Nanobody mutations at the surface of an AsnC/Lrp ligand binding domain

The target was an AsnC/Lrp transcription regulator ligand binding domain-containing protein from an unclassified Methanothrix.

Target sequence: MLLPVGEKYMVIGLTMIKVRPGYERSAYSDLQKRPEVRDVYRLFGEYNFFLVMQAEGKGKFNQILKEIKDEELVIKTGPVMLTKDNDFANVAAAKTEHAVAIG

Starting nanobody, numbered sequentially: QVQLQESGGGLVQAGGSLRLSCAASGRTFSVLLMGWFRQAPGKEREFVAAVGMIKGKTYYADSVKGRFTISRDNAKNTVFLQMNSLKPEDTAVYYCAGLTGFFPSFRAEAFDYWGKGTQVTVSS

Co-folded model of the target and the binder:
């Protein structure tokens, strides 16, 4: 039985992924279709995409992150940053200039 | 375009074993996951097993874990399903299926390519 507060609230999480070369366009399209992926931004450098993800609770978020790490096209994932909803706009703005996590 | 061809189906007694093969041809570079679904008469296709074509991670339906083993031949774009300890409820048409994108689930609707199917019949 789930208690209503701890496992049921929305978590916003940020990470970066690198995909296999040559698949960036199809990965971008597919990632935008996932319901847990709120936003996908293209990056230049070590990683290809910055992901803004949401899930009901940290447990579900970690499960989704593991599923993304297991995808055949995903070479690696970057550090995970969990953030409050009111910080989301600031993360999006900072991300458009440099692919940096909110620290 | 990708073509999938199954082989290895047949009649076997309960408790027996059978090995299915699925060969992929065509633009196989695009296929990221290959696996099997099965369909018994009057039922919907259900997921059985799959394997990633790059990383080799395997996935199984709960009903076949411990009895079925999926594997691949890296050189030939071929996957195999070793089916051991077969039961009459395993009787179905087994379809090879291929997925080209990120996979959201192991629902039949997510898979892009399908073989014609091979019959597996397990007698009691």
């Amino acid at each position: 039985m789930l208690l209503p507060v701890g496992e049921k609230y929305m978590v916003i999480g940020l990470t970066m992924i690198k995909v296999r070369p040559g698949y960036e366009r199809s990965a971008y399209s597919d990632l935008q279709k996932r319901p847990e992926v709120r936003d996908v931004y293209r990056l230049f450098g070590e990683y290809n995409f910055f992901l803004v993800m949401q899930a009901e609770g940290k447990g579900k978020f970690n499960q989704i992150l593991k599923e993304i790490k297991d995808e055949e096209l995903v070479i690696k994932t970057g550090p995970v940053m969990l953030t409050k909803d009111n910080d989301f706009a600031n993360v999006a703005a900072a991300k458009t200039e440099h692919a940096v996590a909110i620290g | 375009q990708v073509q999938l061809q199954e082989s290895g189906g047949g009649l076997v007694q309960a408790g027996g074993s059978l090995r299915l093969s699925c060969a992929a041809s065509g633009r196989t570079f695009s296929v990221l996951l290959m696996g099997w679904f099965r369909q018994a008469p009057g039922k919907e296709r259900e997921f059985v097993a799959a394997v990633g074509m790059i990383k080799g991670k395997t996935y199984y339906a709960d009903s076949v874990k411990g009895r079925f083993t999926i594997s691949r031949d890296n050189a030939k774009n071929t996957v195999f399903l070793q089916m051991n300890s077969l039961k009459p409820e395993d009787t179905a048409v087994y379809y090879c299926a291929g997925l080209t994108g990120f996979f959201p689930s192991f629902r039949a609707e997510a898979f892009d390519y399908w073989g014609k199917g091979t019959q597996v019949t397990v007698s009691s």

All structures and binding effects here came from computer modelling, not from measurement.

1. We began with L32F/G101A. In the nanobody's CDR1, L32 rested against target E72 and L73, while G101 in CDR3 grazed target D30. The mutant was predicted to perform far worse than the parent sequence. It had no reliable pose, so crowding by the larger side chains was only a guess.

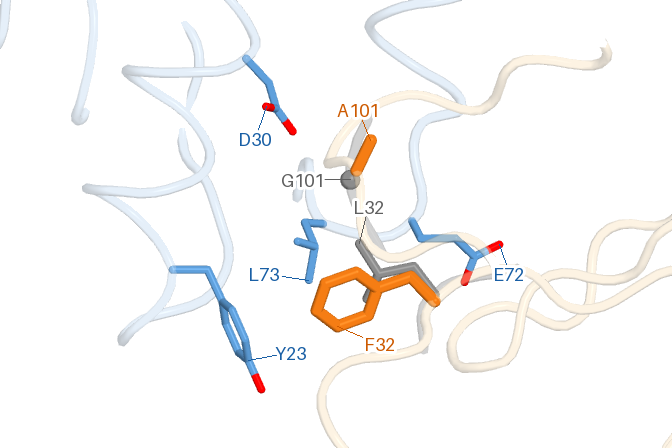
L32F/G101A near target Y23, D30, E72 and L73, with old side chains in gray, new ones in orange and target residues in blue. Here and below, any dashes link polar atoms that lie close in one sampled model; only those that persist from model to model count as bonds in the text.

2. Next came M53N/G101Y. The backbone of M53, in CDR2, hydrogen-bonded to target E72, and G101 lay beside target D30. Introducing the pair sharply lowered predicted affinity. The model could not place the mutant confidently, and perhaps tyrosine did not fit where glycine had.

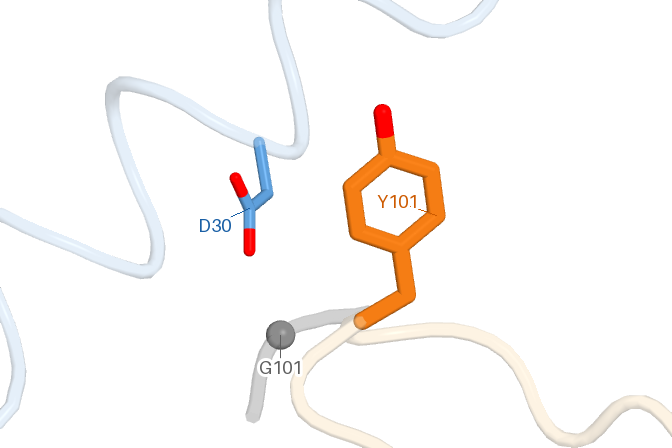
G101Y beside target D30.

3. In K55E/F103L, the CDR2 lysine had hydrogen-bonded to the backbone of target K69, E71 and V74, and F103 in CDR3 had leaned on target E71. For predicted binding, the pair was highly detrimental. No dependable pose emerged. Glutamate cannot donate hydrogen bonds to backbone carbonyls and would face an acidic loop, though F103L may also have contributed.

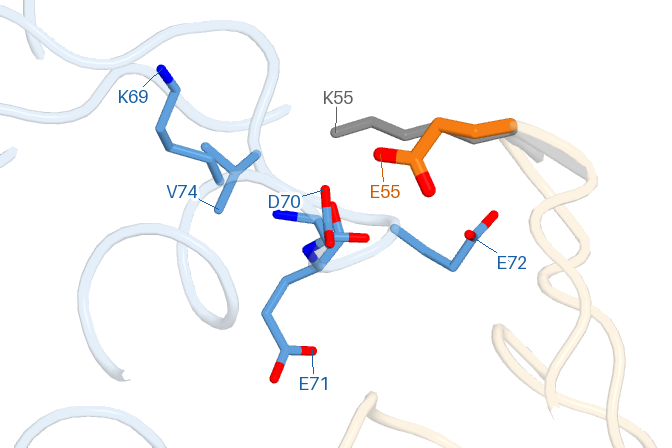
K55E, laid onto the earlier pose, with target K69, D70, E71, E72 and V74.

4. F29W changed a CDR1 residue that only brushed target Y23. This mutant performed on par with the parent sequence in the model and was not retained. Tryptophan made the same glancing contact, apparently gaining nothing from its larger ring.

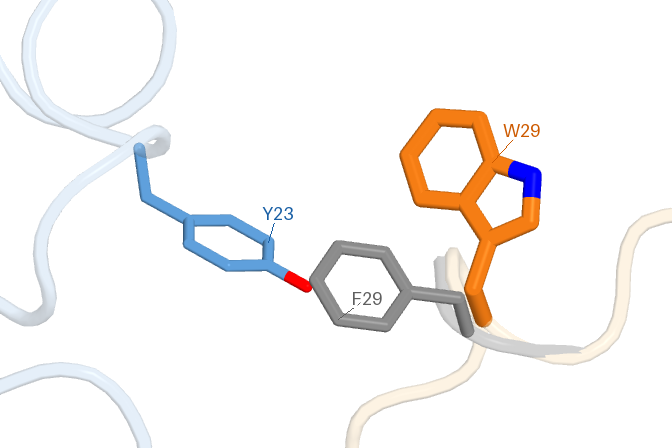
F29W next to target Y23.

5. F29Y/F102Y altered that same edge residue along with F102 in CDR3, which nestled among target A27, D30, L31, E71, L73 and V74. Introducing these mutations lowered predicted affinity. The pose was uncertain. Since position 29 had tolerated tryptophan, the likelier culprit was the new hydroxyl at 102, in a largely hydrophobic site.

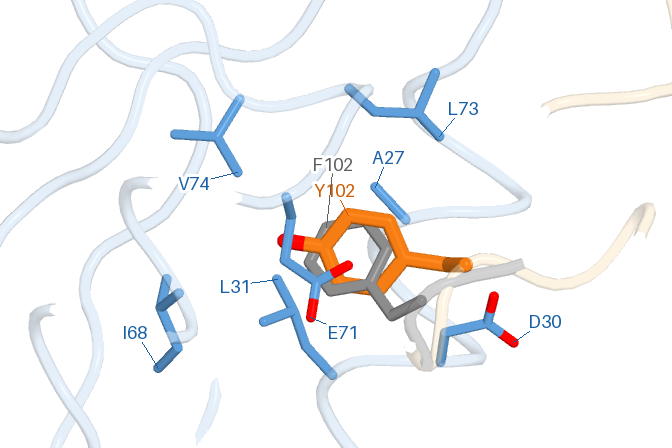
F102Y among target A27, D30, L31, I68, E71, L73 and V74.

6. P104R replaced a CDR3 proline that had no consistent contact with the target. For predicted binding it was strongly beneficial, and this mutant became the parent sequence. Arginine formed a salt bridge and a main-chain hydrogen bond with target E71, bonded to the backbone of target E67, and lay against both. A long, positive side chain evidently suited this acidic patch, outweighing the loss of nanobody K57's packing on target D70 and F103's backbone bond to target E71.

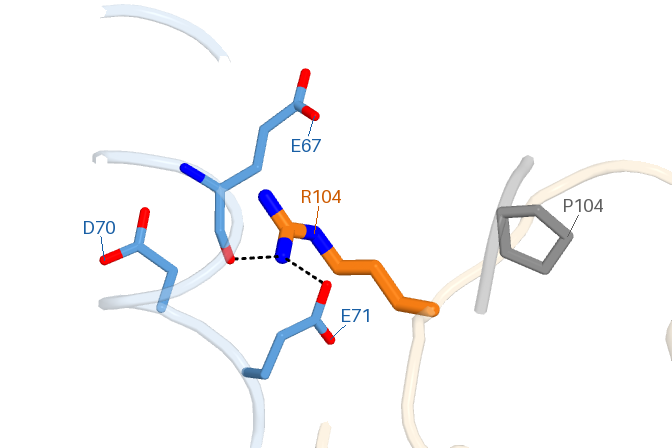
P104R with target E67, D70 and E71, the old binder laid onto the new pose.

7. M53L/R104P changed the methionine whose backbone bonded to target E72 and the arginine that held target E67 and E71. The mutant was predicted to perform far worse than the parent sequence. L53 kept the backbone bond, but proline merely rested on target E71. Together with the previous mutant, this pointed to the loss of arginine.

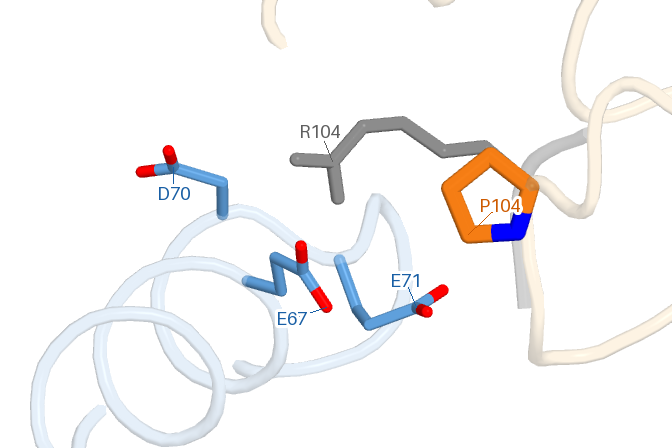
R104P near target E67, D70 and E71.

8. In G52Q/F103L, G52 of CDR2 had skimmed target E72, and F103 had by now settled against target D30, L31, R34 and E71. Introducing the pair greatly reduced predicted affinity. Q52 bonded to the backbone of target D70, but L103 lost the ring's packing. Nanobody R104 also let go of target E67 and approached the like charge of target K33, so the new bond probably came at the cost of a disturbed CDR3.

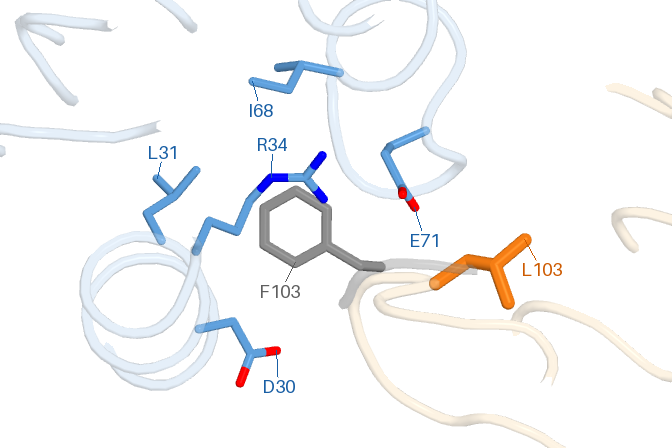
F103L with target D30, L31, R34, I68 and E71.

9. G52N/Y59R changed two CDR2 residues in faint contact with target E72 and D70, respectively. For modelled binding, the combination was very damaging. Without a trustworthy pose the cause stayed unclear, but adding positive charge near the acidic loop did not guarantee a gain.

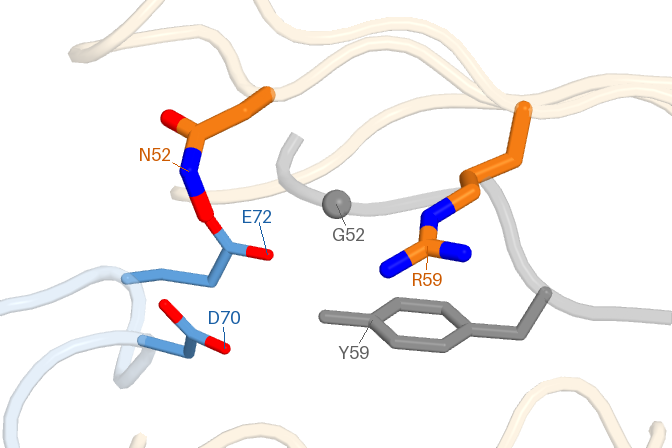
G52N/Y59R near target D70 and E72.

10. F29T/K57N replaced the ring beside target Y23 and a CDR2 lysine salt-bridged to target D70. The mutant was predicted to perform about as well as the parent sequence, which stayed in place. T29 still brushed target Y23, and N57 only grazed target D70 and E72. That salt bridge therefore seemed dispensable.

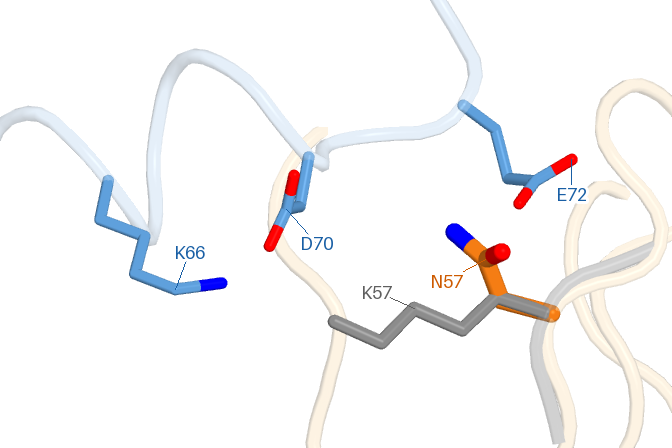
K57N with target K66, D70 and E72.

11. G52W/F103L revisited the glycine beside target E72 and the ring against target D30, L31, R34 and E71. Introducing both cut predicted affinity steeply. W52 lay on target E71 and E72 and bonded to the backbone of target D70, while L103 made only main-chain bonds. Meanwhile nanobody M53, I54 and R104 lost contacts with target E72, R20 and E67, respectively, suggesting that both loops had been displaced.

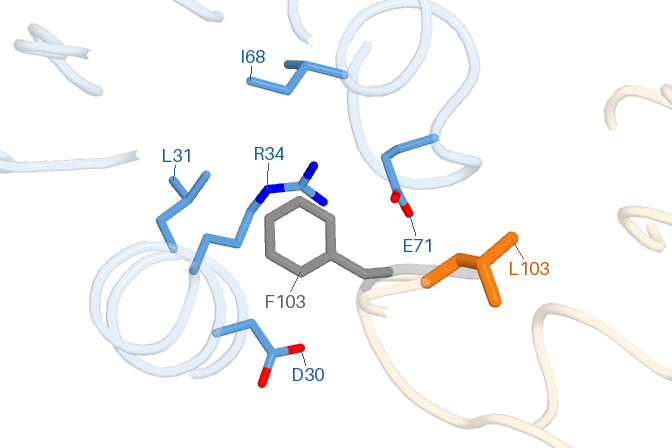
F103L among target D30, L31, R34, I68 and E71.

12. F103N/R104H changed the neighboring CDR3 residues that together covered target D30, L31, R34, E67 and E71. For predicted binding, this was detrimental. N103 offered only a backbone bond to target E71, and H104 lay against target D30 and K33. Losing both the aromatic packing and the salt bridge was the probable cause.

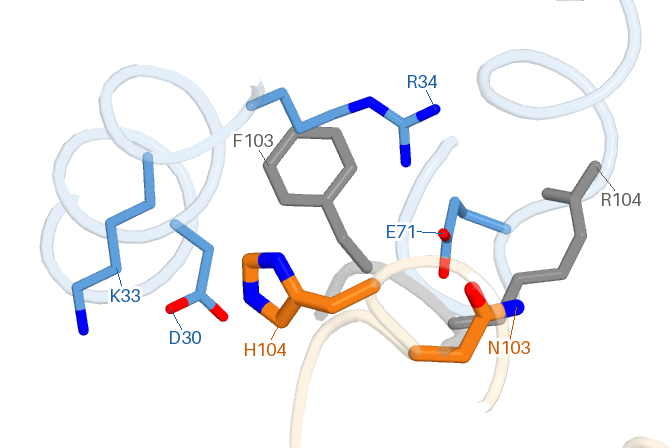
F103N/R104H with target D30, K33, R34 and E71, the old binder laid onto the new pose.

13. G52Y/G56M replaced two CDR2 glycines, each just within reach of target E72. The mutant performed far worse than the parent sequence in the model. No convincing pose was found, and the loop may have needed glycine's small size or backbone freedom.

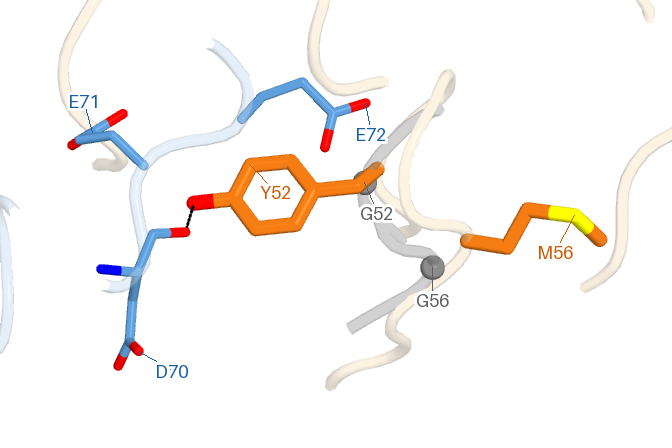
G52Y/G56M near target D70, E71 and E72.

14. V31I/F111Y changed a residue in CDR1 and another in CDR3, neither in steady contact with the target. Introducing them raised predicted affinity, and both entered the parent sequence. The new residues made no steady contact either, so the interface did not explain the gain. Either might have helped support the loops.

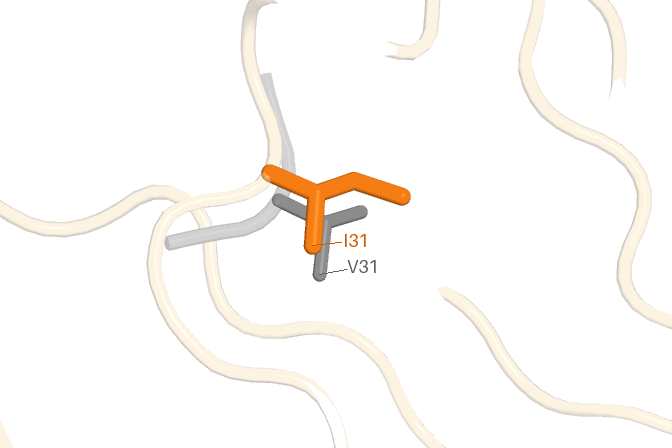
V31I, with no target residue close enough to be drawn.

15. In G52D/I54M, the glycine had bordered target E72, and I54 of CDR2 had packed against target R20 and E72, also bonding to the latter through its backbone. For predicted binding, the pair was severely detrimental. The pose was unreliable. Aspartate could have been repelled by the acidic loop, although methionine's share was unknown.

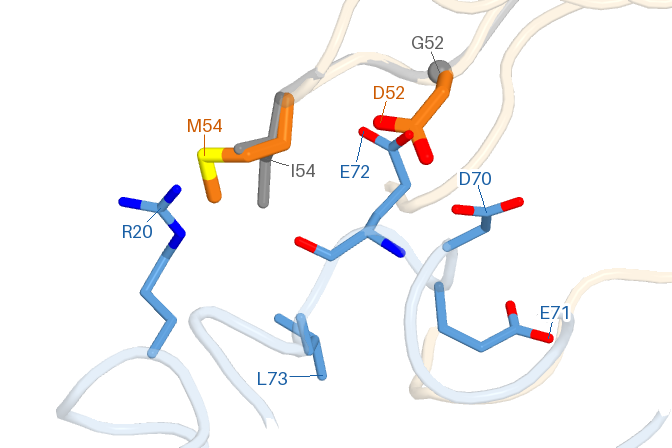
G52D/I54M, laid onto the earlier pose, with target R20, D70, E71, E72 and L73.

16. G52A/G101Q replaced the glycines lightly touching target E72 and D30. The mutant was predicted to perform worse than the parent sequence. A52 pressed on target E72, Q101 still only grazed target D30, and nanobody F102 lost a contact with target V19. Every replacement of either glycine had accompanied a loss, hinting at tight space or backbone constraints, though none was tested alone.

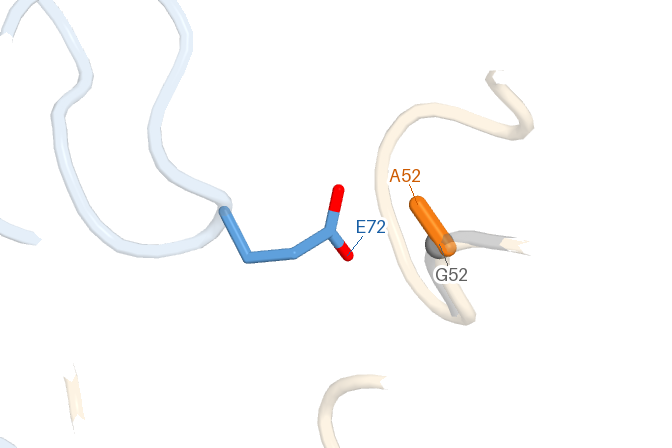
G52A beside target E72.

17. In F29W/F103Y, F29 by now had a backbone hydrogen bond to target Y23, and F103 sat against target L31, R34, I68 and E71. Introducing the pair increased predicted affinity, and it was carried forward. W29 kept the same bond. Y103 retained most of the packing and added a hydrogen bond to the backbone of target L31, although nanobody F102 lost touch with target V19. Because F29W alone had been neutral in an earlier parent, the tyrosine hydroxyl was the likelier source of the gain.

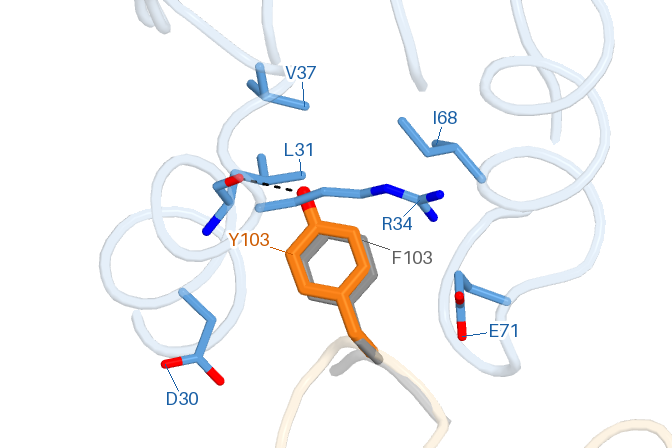
F103Y among target D30, L31, R34, V37, I68 and E71.

18. K55R replaced the lysine that bonded to the backbone of target K69, E71 and V74 and lay along target E72. For predicted binding it was neutral, and the parent sequence stood. Arginine preserved those bonds and also touched target D70, while nanobody I54 lost its packing on target E72. Either positive hydrogen-bond donor seemed to serve.

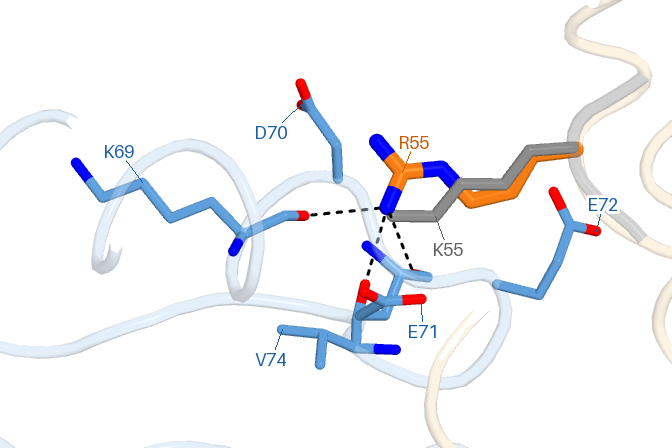
K55R with target K69, D70, E71, E72 and V74.

The best design carried F29W/V31I/F103Y/P104R/F111Y. It had a confidently modelled interface and was predicted to bind far better than the starting nanobody.

Final sequence: QVQLQESGGGLVQAGGSLRLSCAASGRTWSILLMGWFRQAPGKEREFVAAVGMIKGKTYYADSVKGRFTISRDNAKNTVFLQMNSLKPEDTAVYYCAGLTGFYRSFRAEAYDYWGKGTQVTVSS

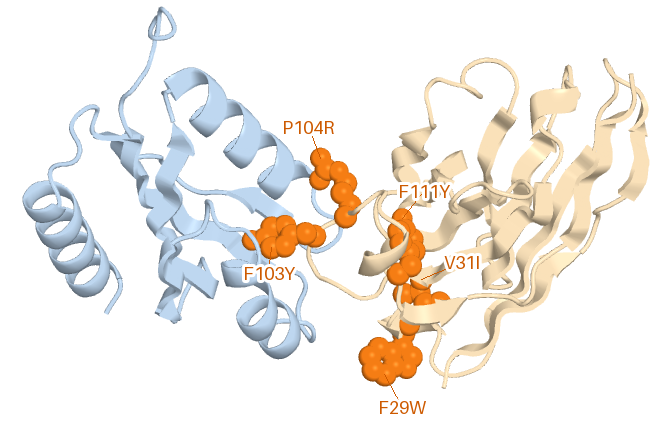
The final complex, with the target in pale blue, the nanobody in pale orange and side chains that differ from the start as orange spheres.

Overall, the predictions favored a binder that met the target's acidic stretch from E67 to E72 with well-placed positive side chains. That meant arginine at nanobody position 104, reaching target E67 and E71, and lysine or arginine at 55, bonding to the target backbone, with the main chain of 53 to 55 holding target E72. Next to these, the model preferred phenylalanine at 102, against target A27, L31, L73 and V74, and an aromatic residue at 103, probably best a tyrosine, against target L31 and R34. Nanobody positions 29 and 57 appeared tolerant, and I31 with Y111 helped for reasons the contacts did not reveal.

The predictions argued against acidic residues in CDR2 facing that stretch, a hydroxyl at 102, losing the ring at 103 or the arginine at 104, and replacing the glycines at 52 and 101 or, less certainly, 56. Most of those cautions came from double mutants, so they remained inferences about the individual positions.